Substitutions in a minibinder against an archaeal NFYB/HAP3 subunit

The target was an NFYB/HAP3 family transcription factor subunit from Archaea: MAEIPIAAADRIIRNVTGLRVGVDAAAALVEVLEKKGSQLSIEAGKLSKHARRKTVKADDIKLAAERLGM

The starting design was a 93-residue minibinder: SKKKKEEEEEDEEEEEEELTEEQEELFDRLSEAIIKMFIYEEFGEGLSKKEKKKIVKDAEKQYEKLLKAGVSSKRYAILSVLAFHLVDEFENS

Folding the sequences together gives this model.
């Protein structure tokens, strides 16, 4: 489930590092970021629901990151 | 607005919402800002505090525009969570 465009990852990696980027590398970066985002979202969502909210707030994300060791 | 009613009945949460060209650009810009923060955090290359602040400010602006634009909750949730987490790590690194 690629919410982050691989082409965007390719562009930024090249711009920031000046290195050539294999298509597998850009896809791997996207996968890493999407996994992090999904894990954080699931955990922050639980915290939001425990507070009886339907909106994830910044504190939910901070606490989720702490719980996940990030 | 007729299209909205039909989409609501078809469970819009599971289908990616059609984005305007402007919304797609905002999505792209936020994605780029997230990736940039991640790469600079990972590589540890020393950005000046001014450069970090500019990157964070841009990410925050794109995040707020997407929030106001009402982009699909799935894409919004993941990008928002990543943006906030990375801003926090990026400024505290």
């Amino acid at each position: 489930m690629a919410e982050i465009p691989i082409a965007a990852a390719d562009r930024i990696i090249r711009n920031v590092t000046g290195l050539r980027v294999g298509v597998d590398a850009a896809a791997a970066l996207v996968e890493v970021l999407e996994k992090k985002g999904s894990q954080l979202s699931i955990e922050a969502g639980k915290l939001s629901k425990h507070a009886r909210r339907k909106t994830v707030k910044a504190d939910d994300i901070k606490l989720a990151a702490e719980r996940l060791g990030m | 607005s007729k299209k909205k009613k039909e989409e609501e009945e078809e469970d819009e949460e599971e289908e990616e919402e059609e984005l305007t060209e402007e919304q797609e650009e905002l999505f792209d810009r936020l994605s780029e800002a997230i990736i940039k923060m991640f790469i600079y955090e990972e590589f540890g290359e020393g950005l000046s505090k001014k450069e970090k602040k500019k990157i964070v400010k841009d990410a925050e602006k794109q995040y707020e525009k997407l929030l106001k634009a009402g982009v699909s909750s799935k894409r919004y949730a993941i990008l928002s969570v990543l943006a906030f987490h990375l801003v926090d790590e990026f400024e505290n690194s």

The site was a largely hydrophobic, helical surface with charged edges. The binder's second helix lay across target residues P5, A8, I12, L29 and L33, and formed a salt bridge with R11. Its fourth helix covered target residues I4, G37, L40 and I61, reaching as far as M70. All structures and changes in binding described here came from computation, not experiment.

Step 1. F27M, F38L and L79H together ranked far lower than the starting design. The original side chains had rested on the target: F27 on E3 and P5, F38 on L29 and L33, and L79 on I4. The variant could not be placed reliably. Removing aromatic rings while adding a polar histidine may have eroded the hydrophobic face, though no single substitution could be blamed.

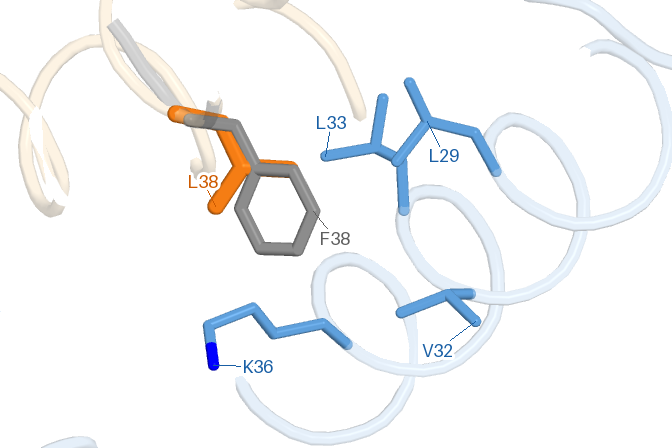
F38L near target L29, V32, L33 and K36, with the old side chain gray, the new one orange and target residues blue. Throughout, dashed lines are the polar contacts of just the one model drawn; some don't hold up in repeat predictions, and the text doesn't count them.

Step 2. E32W alone brought a large predicted loss. In the second helix, binder E32 had paired with target R11 and leaned against I12. Tryptophan is bulky and cannot form that salt bridge, which may explain why no convincing bound arrangement emerged.

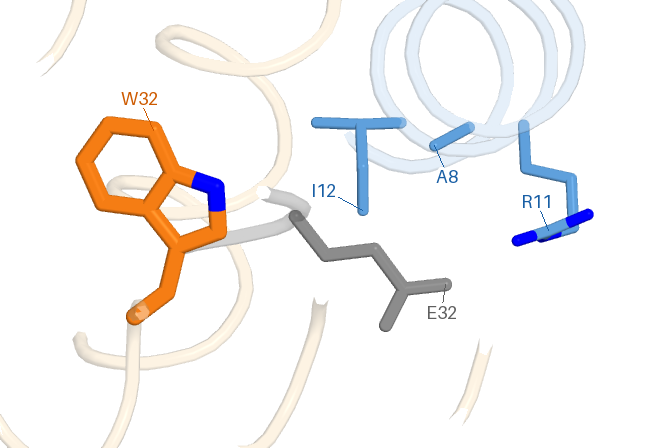
E32W, overlaid on the earlier design's pose, beside target A8, R11 and I12.

Step 3. F43H with L79Y ranked lower, leaving the starting design as the current lead. Binder F43, in a loop, had touched target T17, whereas histidine found no lasting partner. Y79 kept the contact with target I4 and hydrogen-bonded to the backbone of E3 and I4. The lost loop contact or the tyrosine's bulk may have outweighed those new bonds.

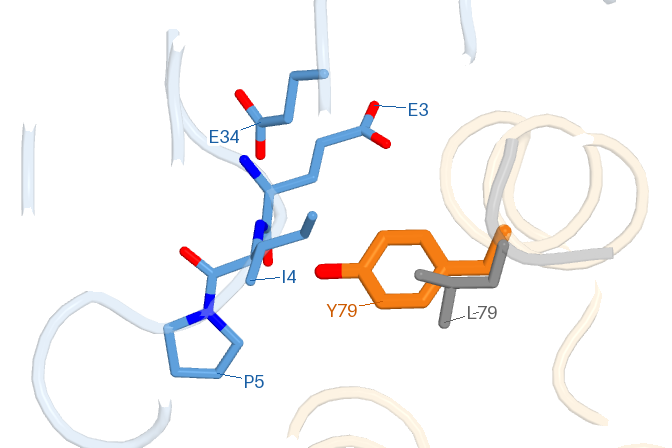
L79Y with target E3, I4, P5 and E34.

Step 4. D28M was predicted to be advantageous, and this variant became the current lead. The aspartate in the second helix had only grazed target P5, while methionine settled against both P5 and A8. A flexible, nonpolar side chain probably suited this patch better than a charge, even though binder I35 lost touch with target I4.

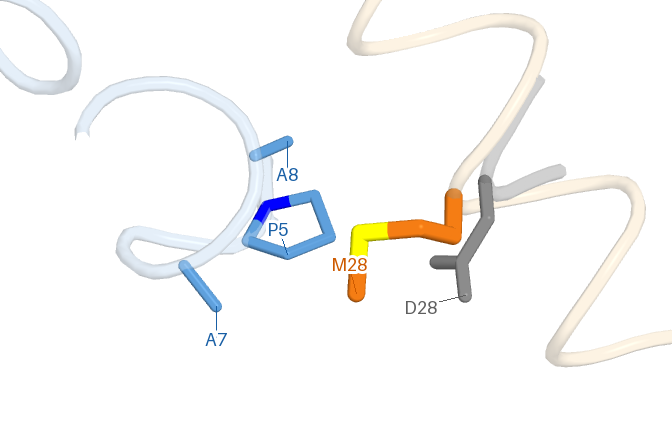
D28M beside target P5, A7 and A8.

Step 5. K36L, I78L and F84I ranked higher as a set, and all were carried forward. Binder L36 met target I12 as the lysine had, but without bringing a charge to a hydrophobic neighbor. In the fourth helix, L78 kept target G37 and exchanged S38 for I4 and E34, while I84 retained A58 and I61 but released K62. Binder H85 also reached target A65. Better nonpolar fit was a plausible cause, with each substitution's share unknown.

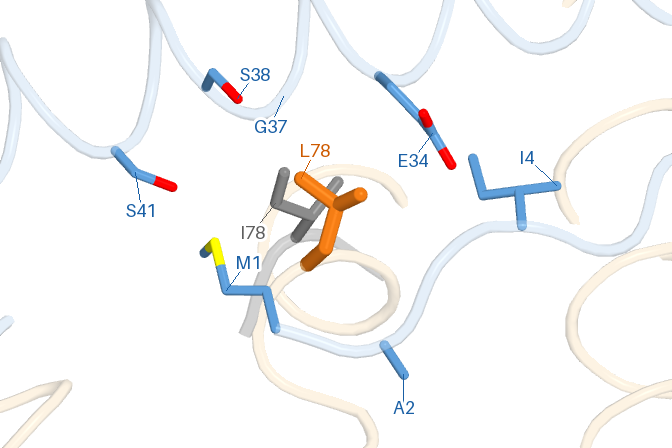
I78L among target residues including I4, E34, G37 and S38.

Step 6. Combining E9D and E32P was predicted to be severely damaging. Binder E9, in the first helix, had no regular partner on the target, but E32 had engaged A8, R11 and I12. Proline removes the charge and tends to disrupt helices, making it the likelier reason that the complex could not be modelled with confidence.

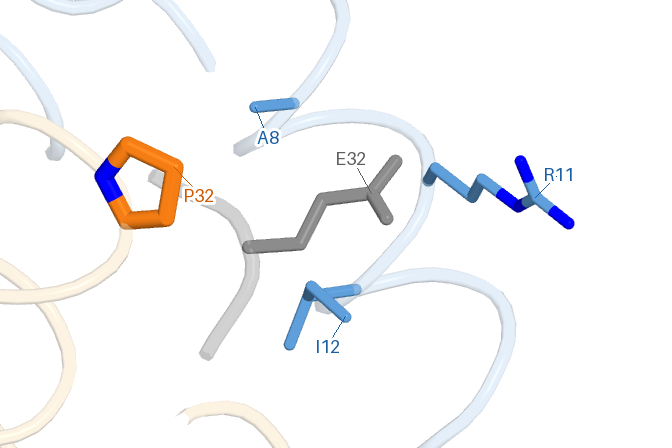
E32P, superimposed on the earlier design's pose, with target A8, R11 and I12.

Step 7. E6K and S93Q left the ranking essentially unchanged and were not kept. Neither the first-helix position nor the binder's last residue held on to the target, before or after. Binder I35 slipped away from target L33 at no evident cost.

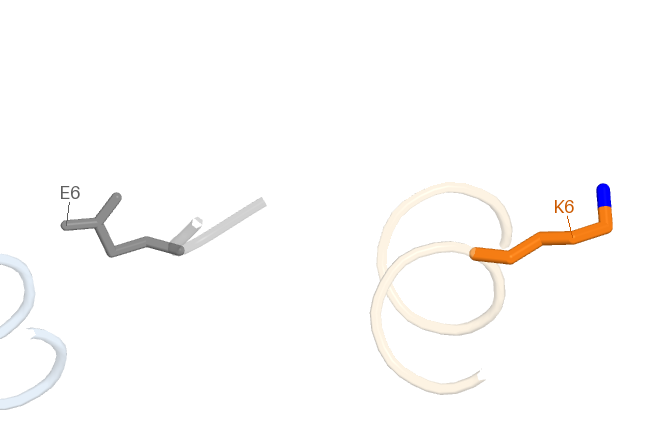
E6K, with the old binder laid onto the new pose and no target residue close enough to draw.

Step 8. K74R was predicted to be tolerated, but did not displace the current lead. This fourth-helix lysine had brushed target M1, and arginine brushed A2 instead. Keeping the same charge at so marginal a contact presumably changed little.

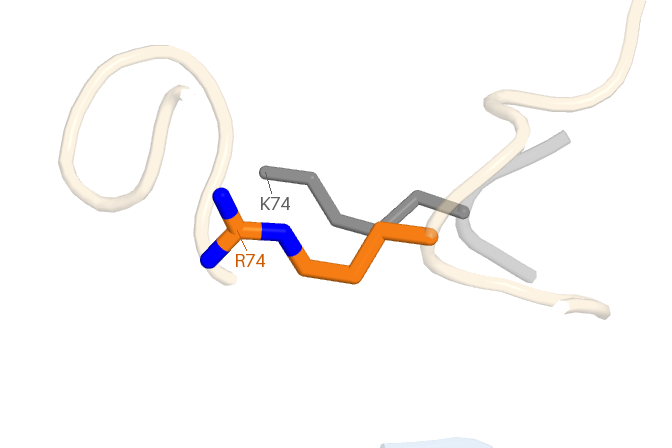
K74R, with no target residue near enough to show.

Step 9. K57D made no appreciable difference to the ranking and was set aside. The position lay in the binder's third helix, where neither side chain consistently met the target, which probably explains why reversing the charge was neutral.

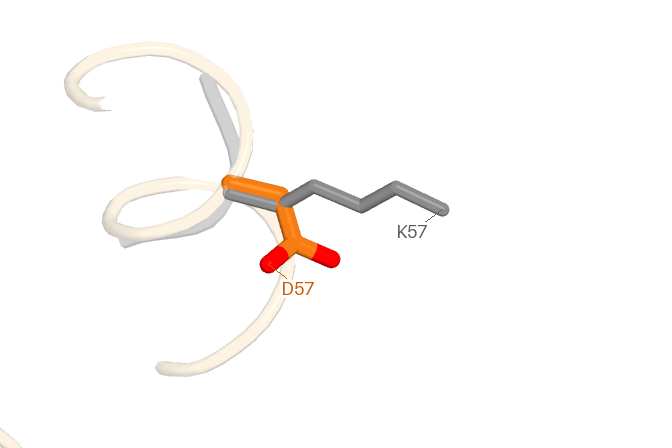
K57D, with no target residue within drawing range.

Step 10. Together, I35V, F38W and V81E produced a large predicted loss. In the second helix, the shorter V35 gave up target A8, W38 touched the same residues as phenylalanine had, and neighboring I39 lost target L29. Binder V81 had sat against target L40 and I61; glutamate kept I61 but traded L40 for a hydrogen bond to S41. A charge in that hydrophobic patch may have been costly, although the other substitutions could also have contributed.

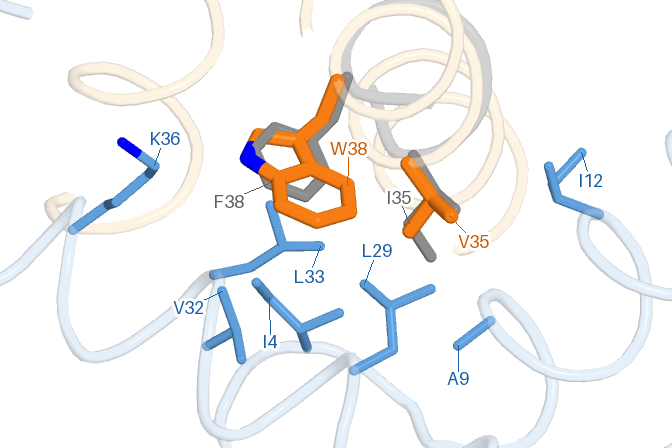
I35V and F38W with target residues including A9, I12, L29 and L33.

Step 11. E6K paired with H85Y ranked about level with the current lead, which stayed in place. Binder K6 again made no sustained contact, and I35 again lost target L33. In the fourth helix, Y85 covered target L40, A65 and M70 just as histidine had, suggesting that either ring could serve.

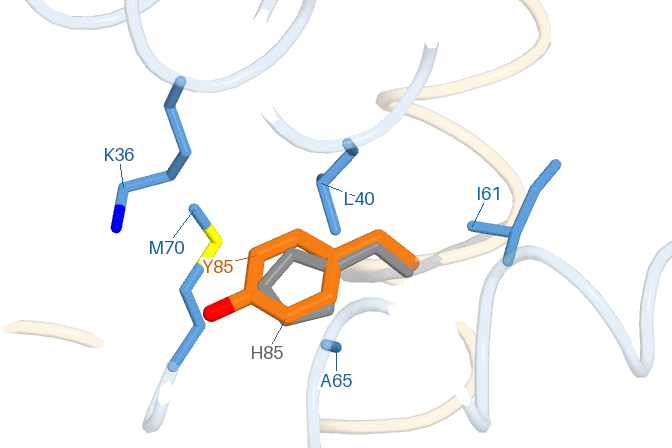
H85Y beside target K36, L40, I61, A65 and M70.

Step 12. S80E and E89K, both in the fourth helix, gave a predicted gain and entered the current lead. Binder position 80 stayed clear of the target with either side chain. At 89, glutamate had scarcely reached target M70, whereas lysine lay against it, perhaps using its longer hydrocarbon stretch. That contact was a possible explanation, but an indirect effect of E80 could not be excluded.

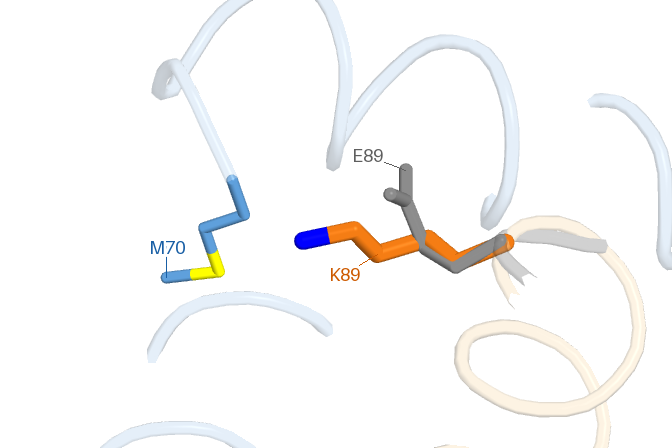
E89K next to target M70.

Step 13. The variant carrying E32D, L36I and L79E ranked far lower. It yielded no dependable pose, so only the old contacts offered clues. Aspartate may have been too short to reproduce binder E32's bridge to target R11, and E79 put a charge where leucine had met target I4. Isoleucine at 36 may also have fitted target I12 differently.

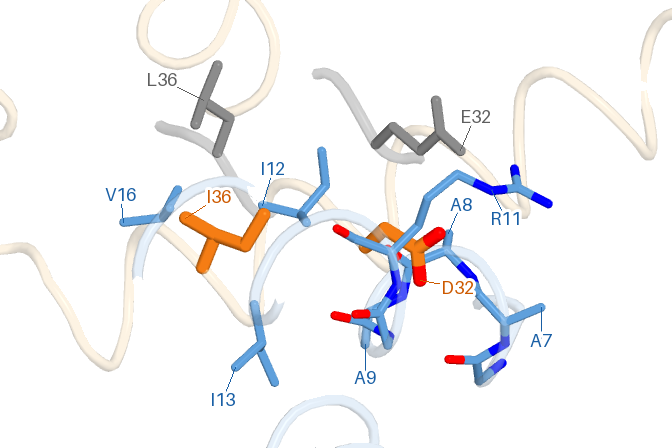
E32D and L36I, overlaid on the earlier design's pose, near target residues including A8, R11, I12 and V16.

Step 14. L36M, H85K and K89E were jointly predicted to be damaging. Binder M36 still touched target I12, and K85 still met L40, A65 and M70, but E89 largely withdrew from M70. New contacts with target K62, from binder I84 and through a salt bridge from D88, did not make up the difference. The weaker contact at 89 or the missing ring at 85 may have mattered more.

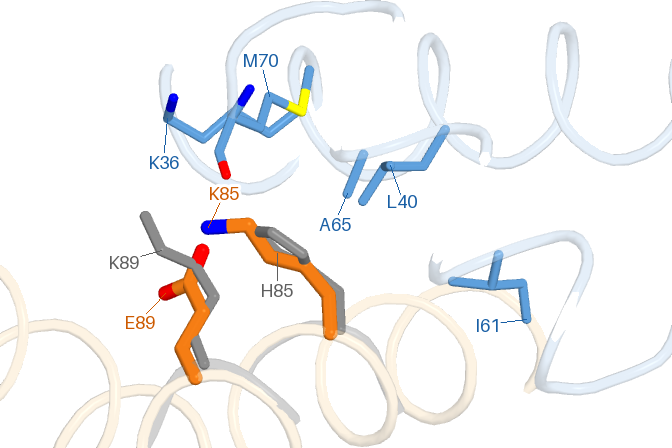
H85K and K89E with target K36, L40, I61, A65 and M70.

Step 15. With K2S, K74R and H85Y, the ranking held about steady, and none was adopted. Binder positions 2 and 74 had no persistent target partners, and Y85 preserved the histidine's contacts. Binder K89 gained a hydrogen bond to the backbone of target M70 without a clear benefit.

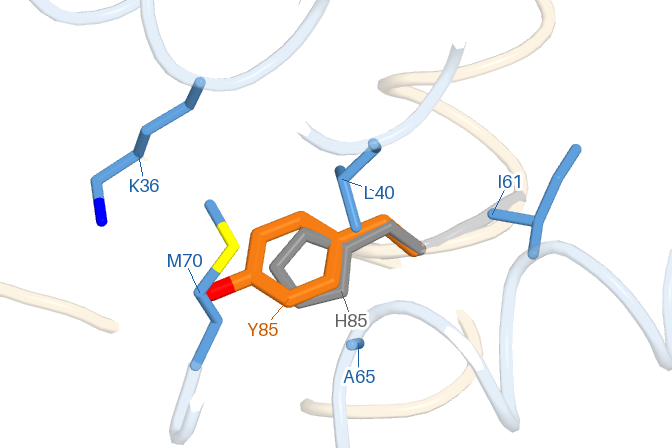
H85Y surrounded by target K36, L40, I61, A65 and M70.

Step 16. L82F plus K89Q led to a predicted loss. Binder F82 lay on target L33, K36 and G37, as leucine had, while Q89 only skimmed M70 and binder I35 regained target I4. The ring may have been too bulky against the target helix, or the loosened M70 contact may have been responsible.

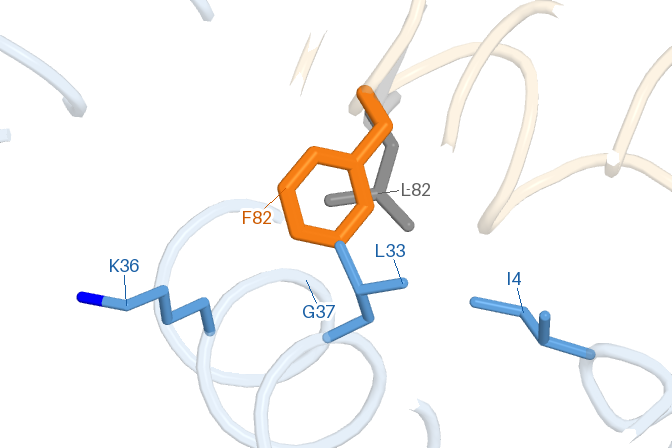
L82F near target I4, L33, K36 and G37.

The best design came from step 12, carried D28M, K36L, I78L, S80E, F84I and E89K, and ranked far higher than the start: SKKKKEEEEEDEEEEEEELTEEQEELFMRLSEAIILMFIYEEFGEGLSKKEKKKIVKDAEKQYEKLLKAGVSSKRYALLEVLAIHLVDKFENS

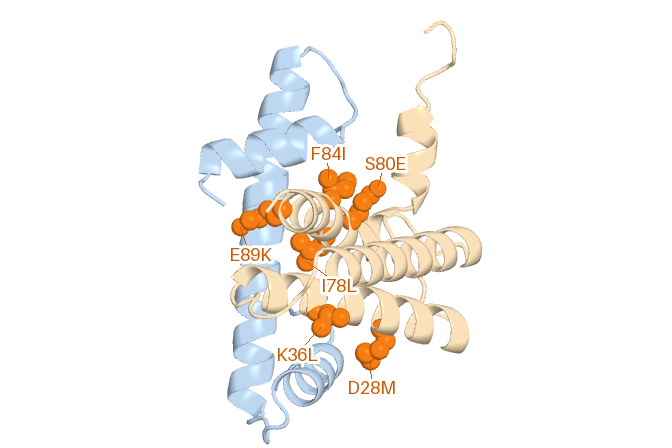
The whole final complex, with the target pale blue, the binder pale orange and side chains that differ from the start as orange spheres.

Against this target, the predictions favored two helices with hydrophobic faces and well-placed charges at their edges. On the binder's second helix, the clearest evidence supported nonpolar methionine at 28, against target P5 and A8, and glutamate at 32, paired with target R11. Aromatic F27 and F38 and aliphatic I35, L36 and I39 filled out that face.

On the fourth helix, the favored design placed leucines at 78, 79 and 82 over target I4, L33 and G37, with V81 and I84 against target I61. Histidine or tyrosine served at 85, and lysine at 89 met target M70, although these preferences all came from combined substitutions. The predictions argued against replacing E32 and, less directly, against polar or charged side chains at 79 and 81 or extra bulk at 82. Added hydrogen bonds and salt bridges did not guarantee a higher rank, and changes confined to positions outside the interface made little difference.